A surface that mixes hydrophobic side chains with polar groups and exposed backbone poses a double problem: a binder has to cover the greasy parts while replacing the hydrogen bonds to water that it takes away. The site studied here, on a GroES-family chaperonin protein from an uncultured Caudovirales phage, spread that mixture across strands, loops and a helix. All structures and outcomes below came from a computational model, so they are plausible predictions that no measurement has checked.

Target sequence: MLINKNTVASGDIACFKLVNGDEIVAKVVELLGDGFLVNRPCTVIPSQQGLGLMQSLISADINTNITLSKSHVIMYAPVITDIENHYIRTTTGIQPAKSGIIT

Starting nanobody (VHH): QVQLQESGGGLVQPGGSLRLSCAASGSGFTILSMGWYRQAPGKQREQVATIYSDGSTYYADSVKGRFTISRDNAKNTVYLQMNSLKPEDTAVYYCNAHTLSVSGMFSESWGQGTQVTVSS

Co-folded model of the target and the binder:
């Protein structure tokens, strides 16, 4: 029996590489035995403007929690602070003020 | 594609009032938030006030109690009522919106800015 160490926790913004080659960034709402309950999963789009975010399930209500099956995830981890801030700002408009970024 | 049009800036004496408006136009999007940032000469752009789709609001500490953001959902327009203006409120005020397109793309948009000058 393999014991997988969980690298993410509820409340984390995490990235997931899927078997179809997509990378998803999402808020982890809950760890499930065979997957993750996530909010606002976004497919990362490579672009000249940096990290583009597209709703992974376009037809779902943006506020609905979505089950992500672990059997189709190749790798996953919490995102770095800059990506977390970008995700939050882009998907909600909330500015995460205290991270010491920029300017 | 969202387009933001600001109005209402100008010159005002200390203690005076101004009301800024920002109308969002275009098709094929849902607005997640709208609000106002400002940038004074030699300073970084700062968030002033934002109203989110659930009706909740953010205010910078420097404007709480003096500025009020409101929204007319039928017109996709937000207003910033600025009362008790002080010289330190002098800045270019920018409208900002975060949107989700019908194709699922998240975006951020900025207006051109409107000058607010508080001077006696």
């Amino acid at each position: 029996m393999l014991i997988n160490k969980n690298t993410v926790a509820s409340g984390d913004i995490a990235c997931f590489k899927l078997v179809n080659g997509d990378e998803i960034v999402a808020k982890v709402v809950e760890l499930l035995g065979d997957g993750f309950l996530v909010n606002r999963p976004c497919t990362v789009i490579p672009s000249q403007q940096g990290l583009g975010l597209m709703q992974s399930l376009i037809s779902a209500d943006i506020n609905t929690n979505i089950t992500l099956s672990k059997s189709h995830v190749i790798m996953y981890a919490p995102v770095i602070t800059d990506i977390e801030n970008h995700y939050i700002r882009t998907t909600t408009g909330i500015q995460p003020a205290k991270s010491g970024i920029i300017t | 594609q969202v387009q933001l049009q600001e109005s209402g800036g100008g010159l005002v004496q200390p203690g005076g009032s101004l009301r800024l408006s920002c109308a969002a136009s275009g098709s094929g999007f849902t607005i997640l938030s709208m609000g106002w940032y400002r940038q004074a000469p030699g300073k970084q752009r700062e968030q002033v006030a934002t109203i989110y789709s659930d009706g909740s609001t953010y205010y910078a500490d420097s404007v709480k109690g003096r500025f009020t953001i409101s929204r007319d959902n039928a017109k996709n327009t937000v207003y910033l009522q600025m009362n008790s203006l002080k010289p330190e409120d002098t800045a270019v005020y920018y409208c900002n919106a975060h949107t989700l397109s019908v194709s699922g793309m998240f975006s951020e948009s900025w207006g051109q800015g409107t000058q607010v000058t508080v001077s006696s």

Numbering runs sequentially along each chain, not by an antibody scheme. A script chose the edits, and each variant was built on and compared with the current lead, initially the starting nanobody.

## Variant 1: L100F

L100F enlarged a CDR3 leucine that rested against target Q55 and I62. Predicted binding with this edit worsened sharply. The model could not place the nanobody reliably, leaving no contacts to interpret, though a rigid ring may have been too bulky here. L100 stayed.

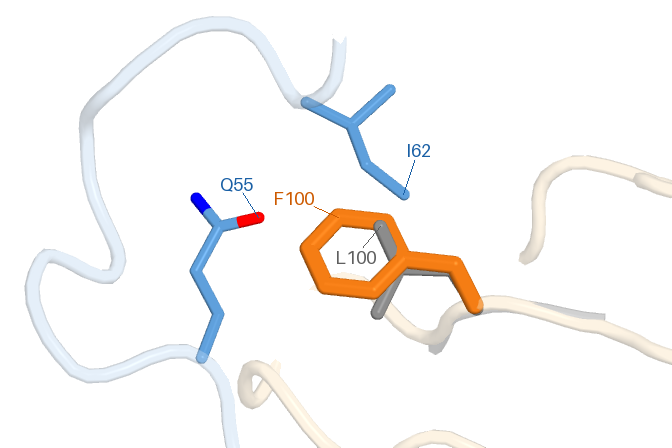
L100F beside target Q55 and I62, with the old side chain in gray, the new one in orange and target residues in blue. Here and below, any dashes link polar atoms that lie close in one sampled model; the text goes by what most predictions agree on, which may be fewer bonds.

## Variant 2: L32Q/S103L

Before this pair of edits, L32 in CDR1 only grazed target I62, T90, T91 and T92, while S103 in CDR3 brushed target M54 and I58. For L32Q/S103L, the computed binding verdict was unfavorable. Both new side chains remained at the fringe, with Q32 now near target R40. Such faint contacts did not explain the decline or single out either edit, and both were dropped.

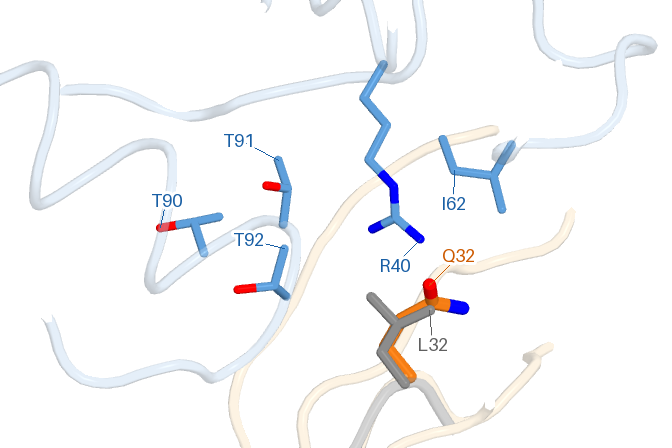
L32Q with target R40, I62 and T90 to T92.

## Variant 3: G104Y

G104Y replaced a CDR3 glycine whose backbone was hydrogen-bonded to that of Q55, in a target strand. The edit was likely a major setback. No dependable binding geometry emerged. Glycine permits close approach and unusual backbone angles, and the loop may have needed either to meet the strand.

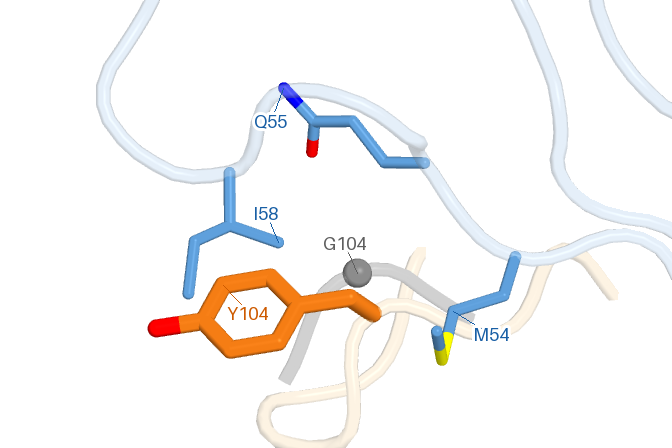
G104Y with target M54, Q55 and I58.

## Variant 4: F106L

F106L shrank a CDR3 residue that nestled among target C42, L53, Q55, I62, T90 and T91 and shared a backbone hydrogen bond with L53. Modelled binding fell steeply. The resulting complex was too uncertain to read, but leucine probably could not fill the space the ring had occupied between strands and helix.

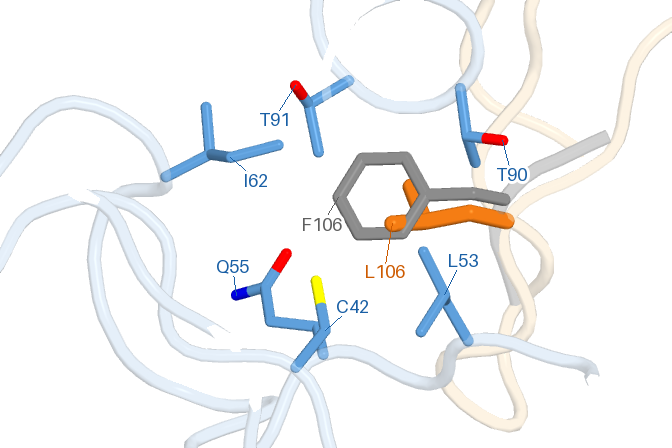
F106L among target C42, L53, Q55, I62, T90 and T91.

## Variant 5: L32K

L32K put a positive charge where the binder's leucine had lightly touched target I62 and the helical threonines T90 to T92. The predicted verdict was strongly unfavorable, and the model settled on no clear arrangement. The cost of stripping water from lysine, or repulsion from target R40, could have been responsible. The starting nanobody remained the current lead.

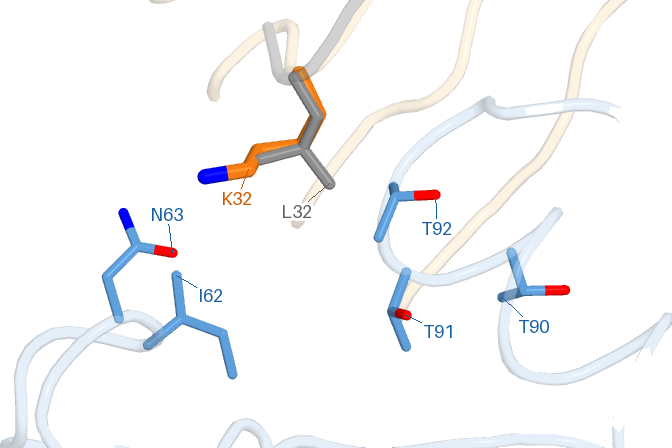
L32K with target I62, N63 and T90 to T92.

## Variant 6: Y52V

Y52V exchanged a CDR2 tyrosine, which lay against target G93 and I94, for a small branched residue. It was likely a large improvement, and this variant became the current lead.

V52 contacted target T92 and I94, and new hydrogen bonds appeared elsewhere: binder S33 reached the backbone of target T92, and framework Q47 reached the backbone of target G93 and Q95. Meanwhile, binder F106 gave up its backbone bond to target L53 and its contact with I62. The tyrosine had probably held the nanobody away from this target segment, whereas valine preserved hydrophobic contact and let other residues come within bonding distance.

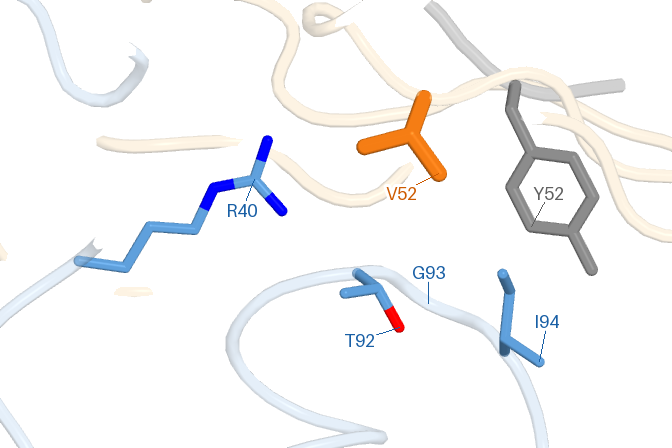
Y52V with target R40, T92, G93 and I94.

## Variant 7: L32I/L100V

L32I/L100V swapped two binder leucines for beta-branched residues. In the current lead, L32 leaned on target I62, and L100 on Q55 and I62. Predicted binding with the pair improved, and both edits were carried forward.

I32 now sat against target T91 and T92, while V100 kept only Q55. Beta-branched side chains have fewer conformations to lose on binding, which may have helped alongside the new helix contact. Neither edit was tried alone, so the credit could not be divided.

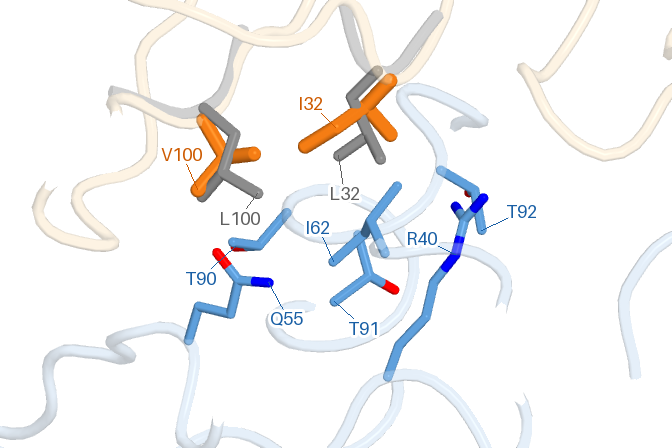
L32I/L100V with target R40, Q55, I62 and T90 to T92.

## Variant 8: I32R/V52Y

I32R/V52Y altered the binder residues covering target T91 and T92 (I32) and T92 and I94 (V52). Here the computed verdict was heavily unfavorable, with no trustworthy placement of the nanobody. Arginine may have shared lysine's difficulty at position 32, and tyrosine may have brought back the crowding, but their effects were not separable.

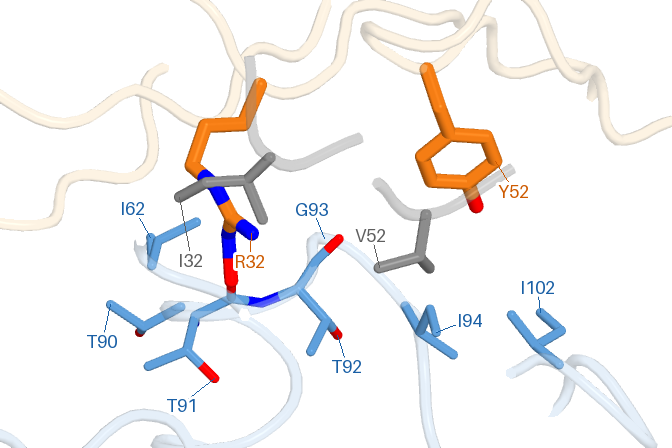
I32R/V52Y with target I62 and T90 to I94.

## Variant 9: S33E

S33E lengthened and charged the CDR1 serine that was hydrogen-bonded to the backbone of target T92. This was likely a severe setback. Glutamate pressed against target T92 and G93 without making that bond, and binder I32 lost its hold on T92. The spot apparently suited a short hydroxyl better than a carboxylate, which cannot donate a hydrogen bond and is costly to bury.

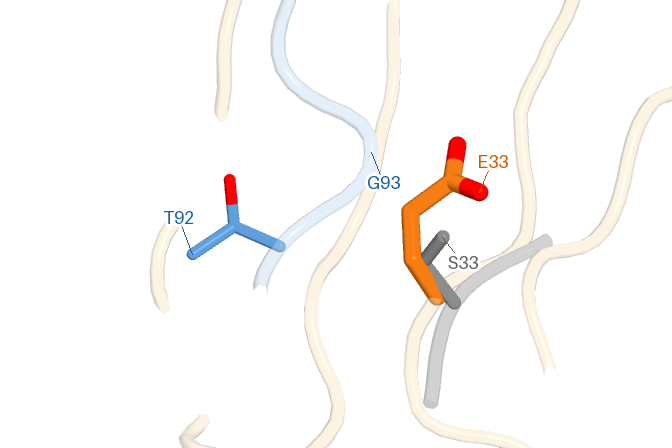
S33E with target T92 and G93.

## Variant 10: I32W/S53D

I32W/S53D changed the isoleucine lying on target T91 and T92, along with a CDR2 serine hydrogen-bonded to target R40 and N63. Modelled binding worsened greatly, and the complex could not be predicted with confidence. Aspartate might seem a natural partner for that arginine, but any attraction may have been outweighed by tryptophan's bulk or the loss of serine's bonding geometry. Neither edit was kept.

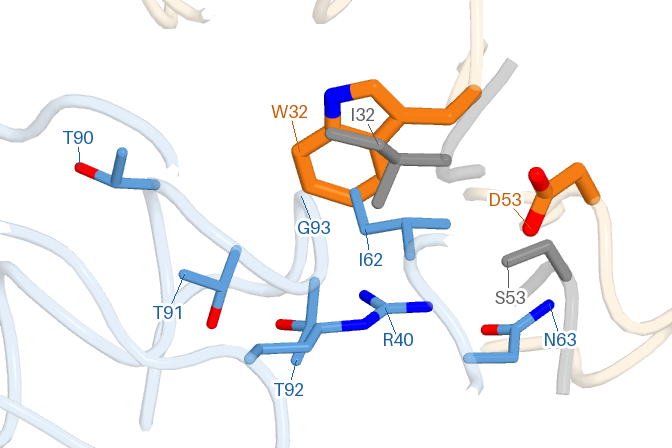
I32W/S53D with target R40, I62, N63 and T90 to G93.

## Variant 11: F106L

F106L was now made on the current lead, where the ring touched target C42, L53, M54, Q55, T90 and T91. The predicted binding verdict was unfavorable. Leucine retained only L53, M54 and T90 of those partners, and binder I32 slipped off target T92. This supported the idea that the ring's breadth was needed to span strands and helix fully.

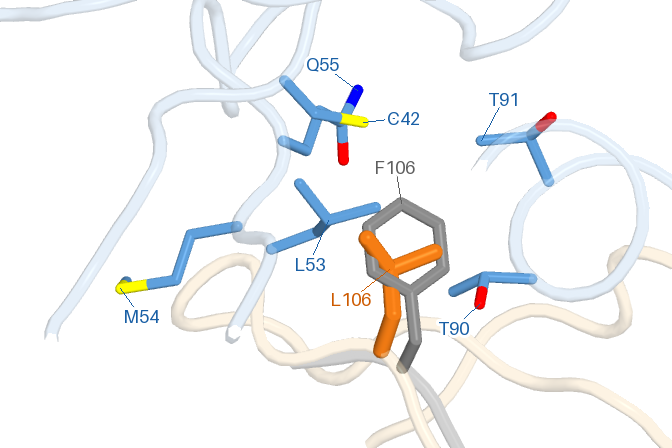
F106L among target C42, L53 to Q55, T90 and T91.

## Variant 12: G104P

G104P placed a rigid residue where the binder's glycine paired with the backbone of target Q55. It was likely a setback. The backbone bond survived and proline added contacts with target Q55 and I58, but binder M105 lost target M54 and binder F106 lost T91. The local gain seemed to come at the expense of the neighbors' fit.

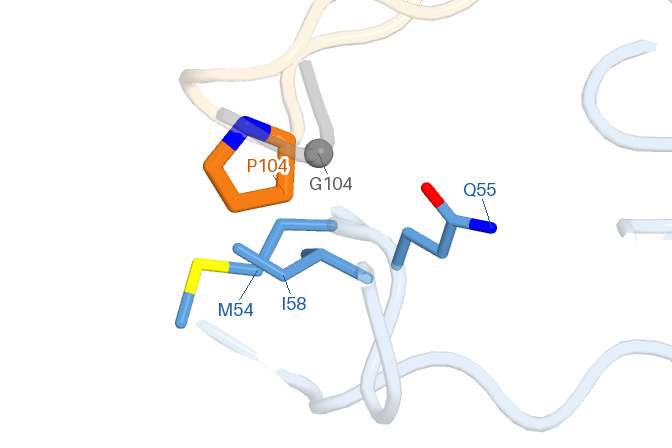
G104P with target M54, Q55 and I58.

## Variant 13: V52Y/M105E

V52Y/M105E replaced the valine on target T92 and I94 and a CDR3 methionine on target I45 and M54. Predicted binding deteriorated markedly.

The nanobody shifted, Y52 returned to target G93 and I94, and binder S33 and Q47 lost their bonds to the target backbone. Binder F106 regained its bond to target L53 and its contact with I62. This mirrored variant 6 in reverse, suggesting that tyrosine drove the shift. E105 only skimmed the hydrophobic target residues I45, L53 and M54, so it may have added a penalty of its own.

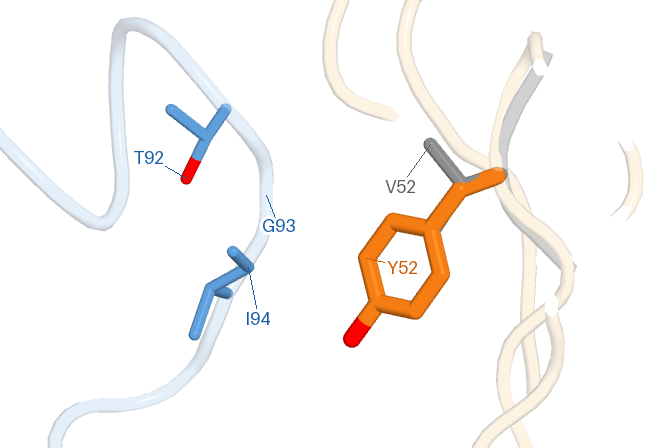
V52Y with target T92, G93 and I94, the old binder overlaid on the new pose.

## Variant 14: F106Q

F106Q substituted a polar amide for the ring seated among target C42, L53 to Q55, T90 and T91. For this edit, the modelled verdict was unfavorable. Glutamine formed hydrogen bonds to target R40 and the L53 backbone, and binder Q47 picked up contact with target I94, but of the ring's packing partners only T90 remained. The new bonds apparently did not repay the lost hydrophobic burial.

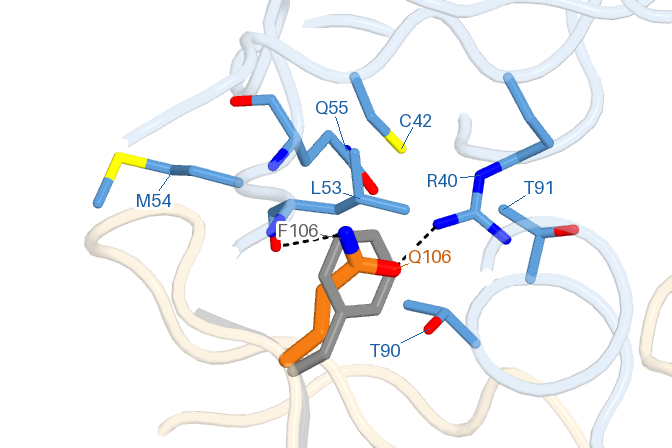
F106Q among target R40, C42, L53 to Q55, T90 and T91.

## Variant 15: G104Y

G104Y was applied to the current lead, whose glycine still made its backbone bond with target Q55. The edit was likely a large step backward. Tyrosine kept the bond and lay across target M54, Q55 and I58, yet binder F106 lost target T91. As with proline, filling this position seemed to unseat the nearby phenylalanine.

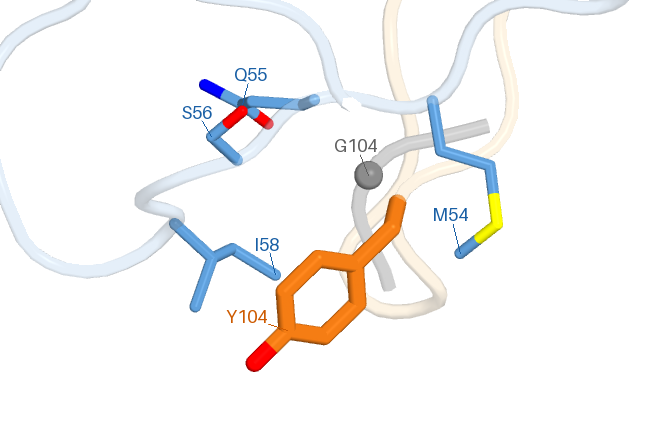
G104Y with target M54, Q55, S56 and I58.

## Variant 16: Y58F/G104L

Y58F/G104L removed the hydroxyl from a CDR2 tyrosine touching target I94 and added a side chain to the glycine bonded to target Q55. Computed binding with the pair worsened. F58 still touched target I94, while L104 kept the backbone bond and met target M54, Q55 and I58. Binder F106 again lost target T91, making G104L the likelier cause, although Y58F was never tested alone.

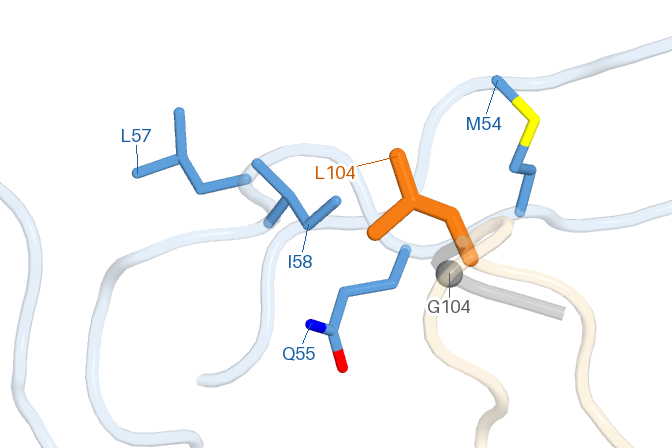
G104L with target M54, Q55, L57 and I58.

## The final design and what the target wants

The best design overall was variant 7, carrying L32I/Y52V/L100V. It was predicted to bind far better than the starting nanobody, and its interface was modelled with confidence.

Final sequence: QVQLQESGGGLVQPGGSLRLSCAASGSGFTIISMGWYRQAPGKQREQVATIVSDGSTYYADSVKGRFTISRDNAKNTVYLQMNSLKPEDTAVYYCNAHTVSVSGMFSESWGQGTQVTVSS

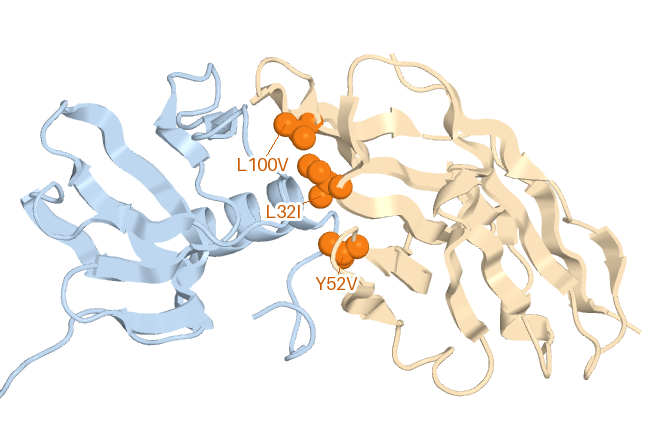
The whole final complex, with the target in pale blue, the binder in pale orange and side chains that differ from the start as orange spheres.

The predictions favored a binder that approached the target's T91 to Q95 segment closely. A compact hydrophobic residue at binder position 52 gave the clearest gain, apparently by letting binder S33 and Q47 bond to the target backbone. Around them, binder I32 covered the end of the helix, and T50 and Y58 met target I94. Further hydrogen bonds ran from binder Y37 to target Q95, from binder H98 to the target R89 backbone, and from binder S53 to target R40 and N63.

Along the target's strands, the predictions favored a CDR3 with a small aliphatic residue at 100, glycine at 104, a hydrophobic residue such as methionine at 105, and phenylalanine at 106 to bridge strands and helix. They disfavored aromatic bulk at binder positions 52 and 100, positive charge at 32, glutamate at 33, and every replacement tried at 104 and 106. Tryptophan at 32 and acidic residues at 53 and 105 were also suspect, though seen only in paired edits. Extra contacts did not pay in the model when they cost the backbone hydrogen bonds of binder S33 and Q47 or loosened F106 from the target's helix.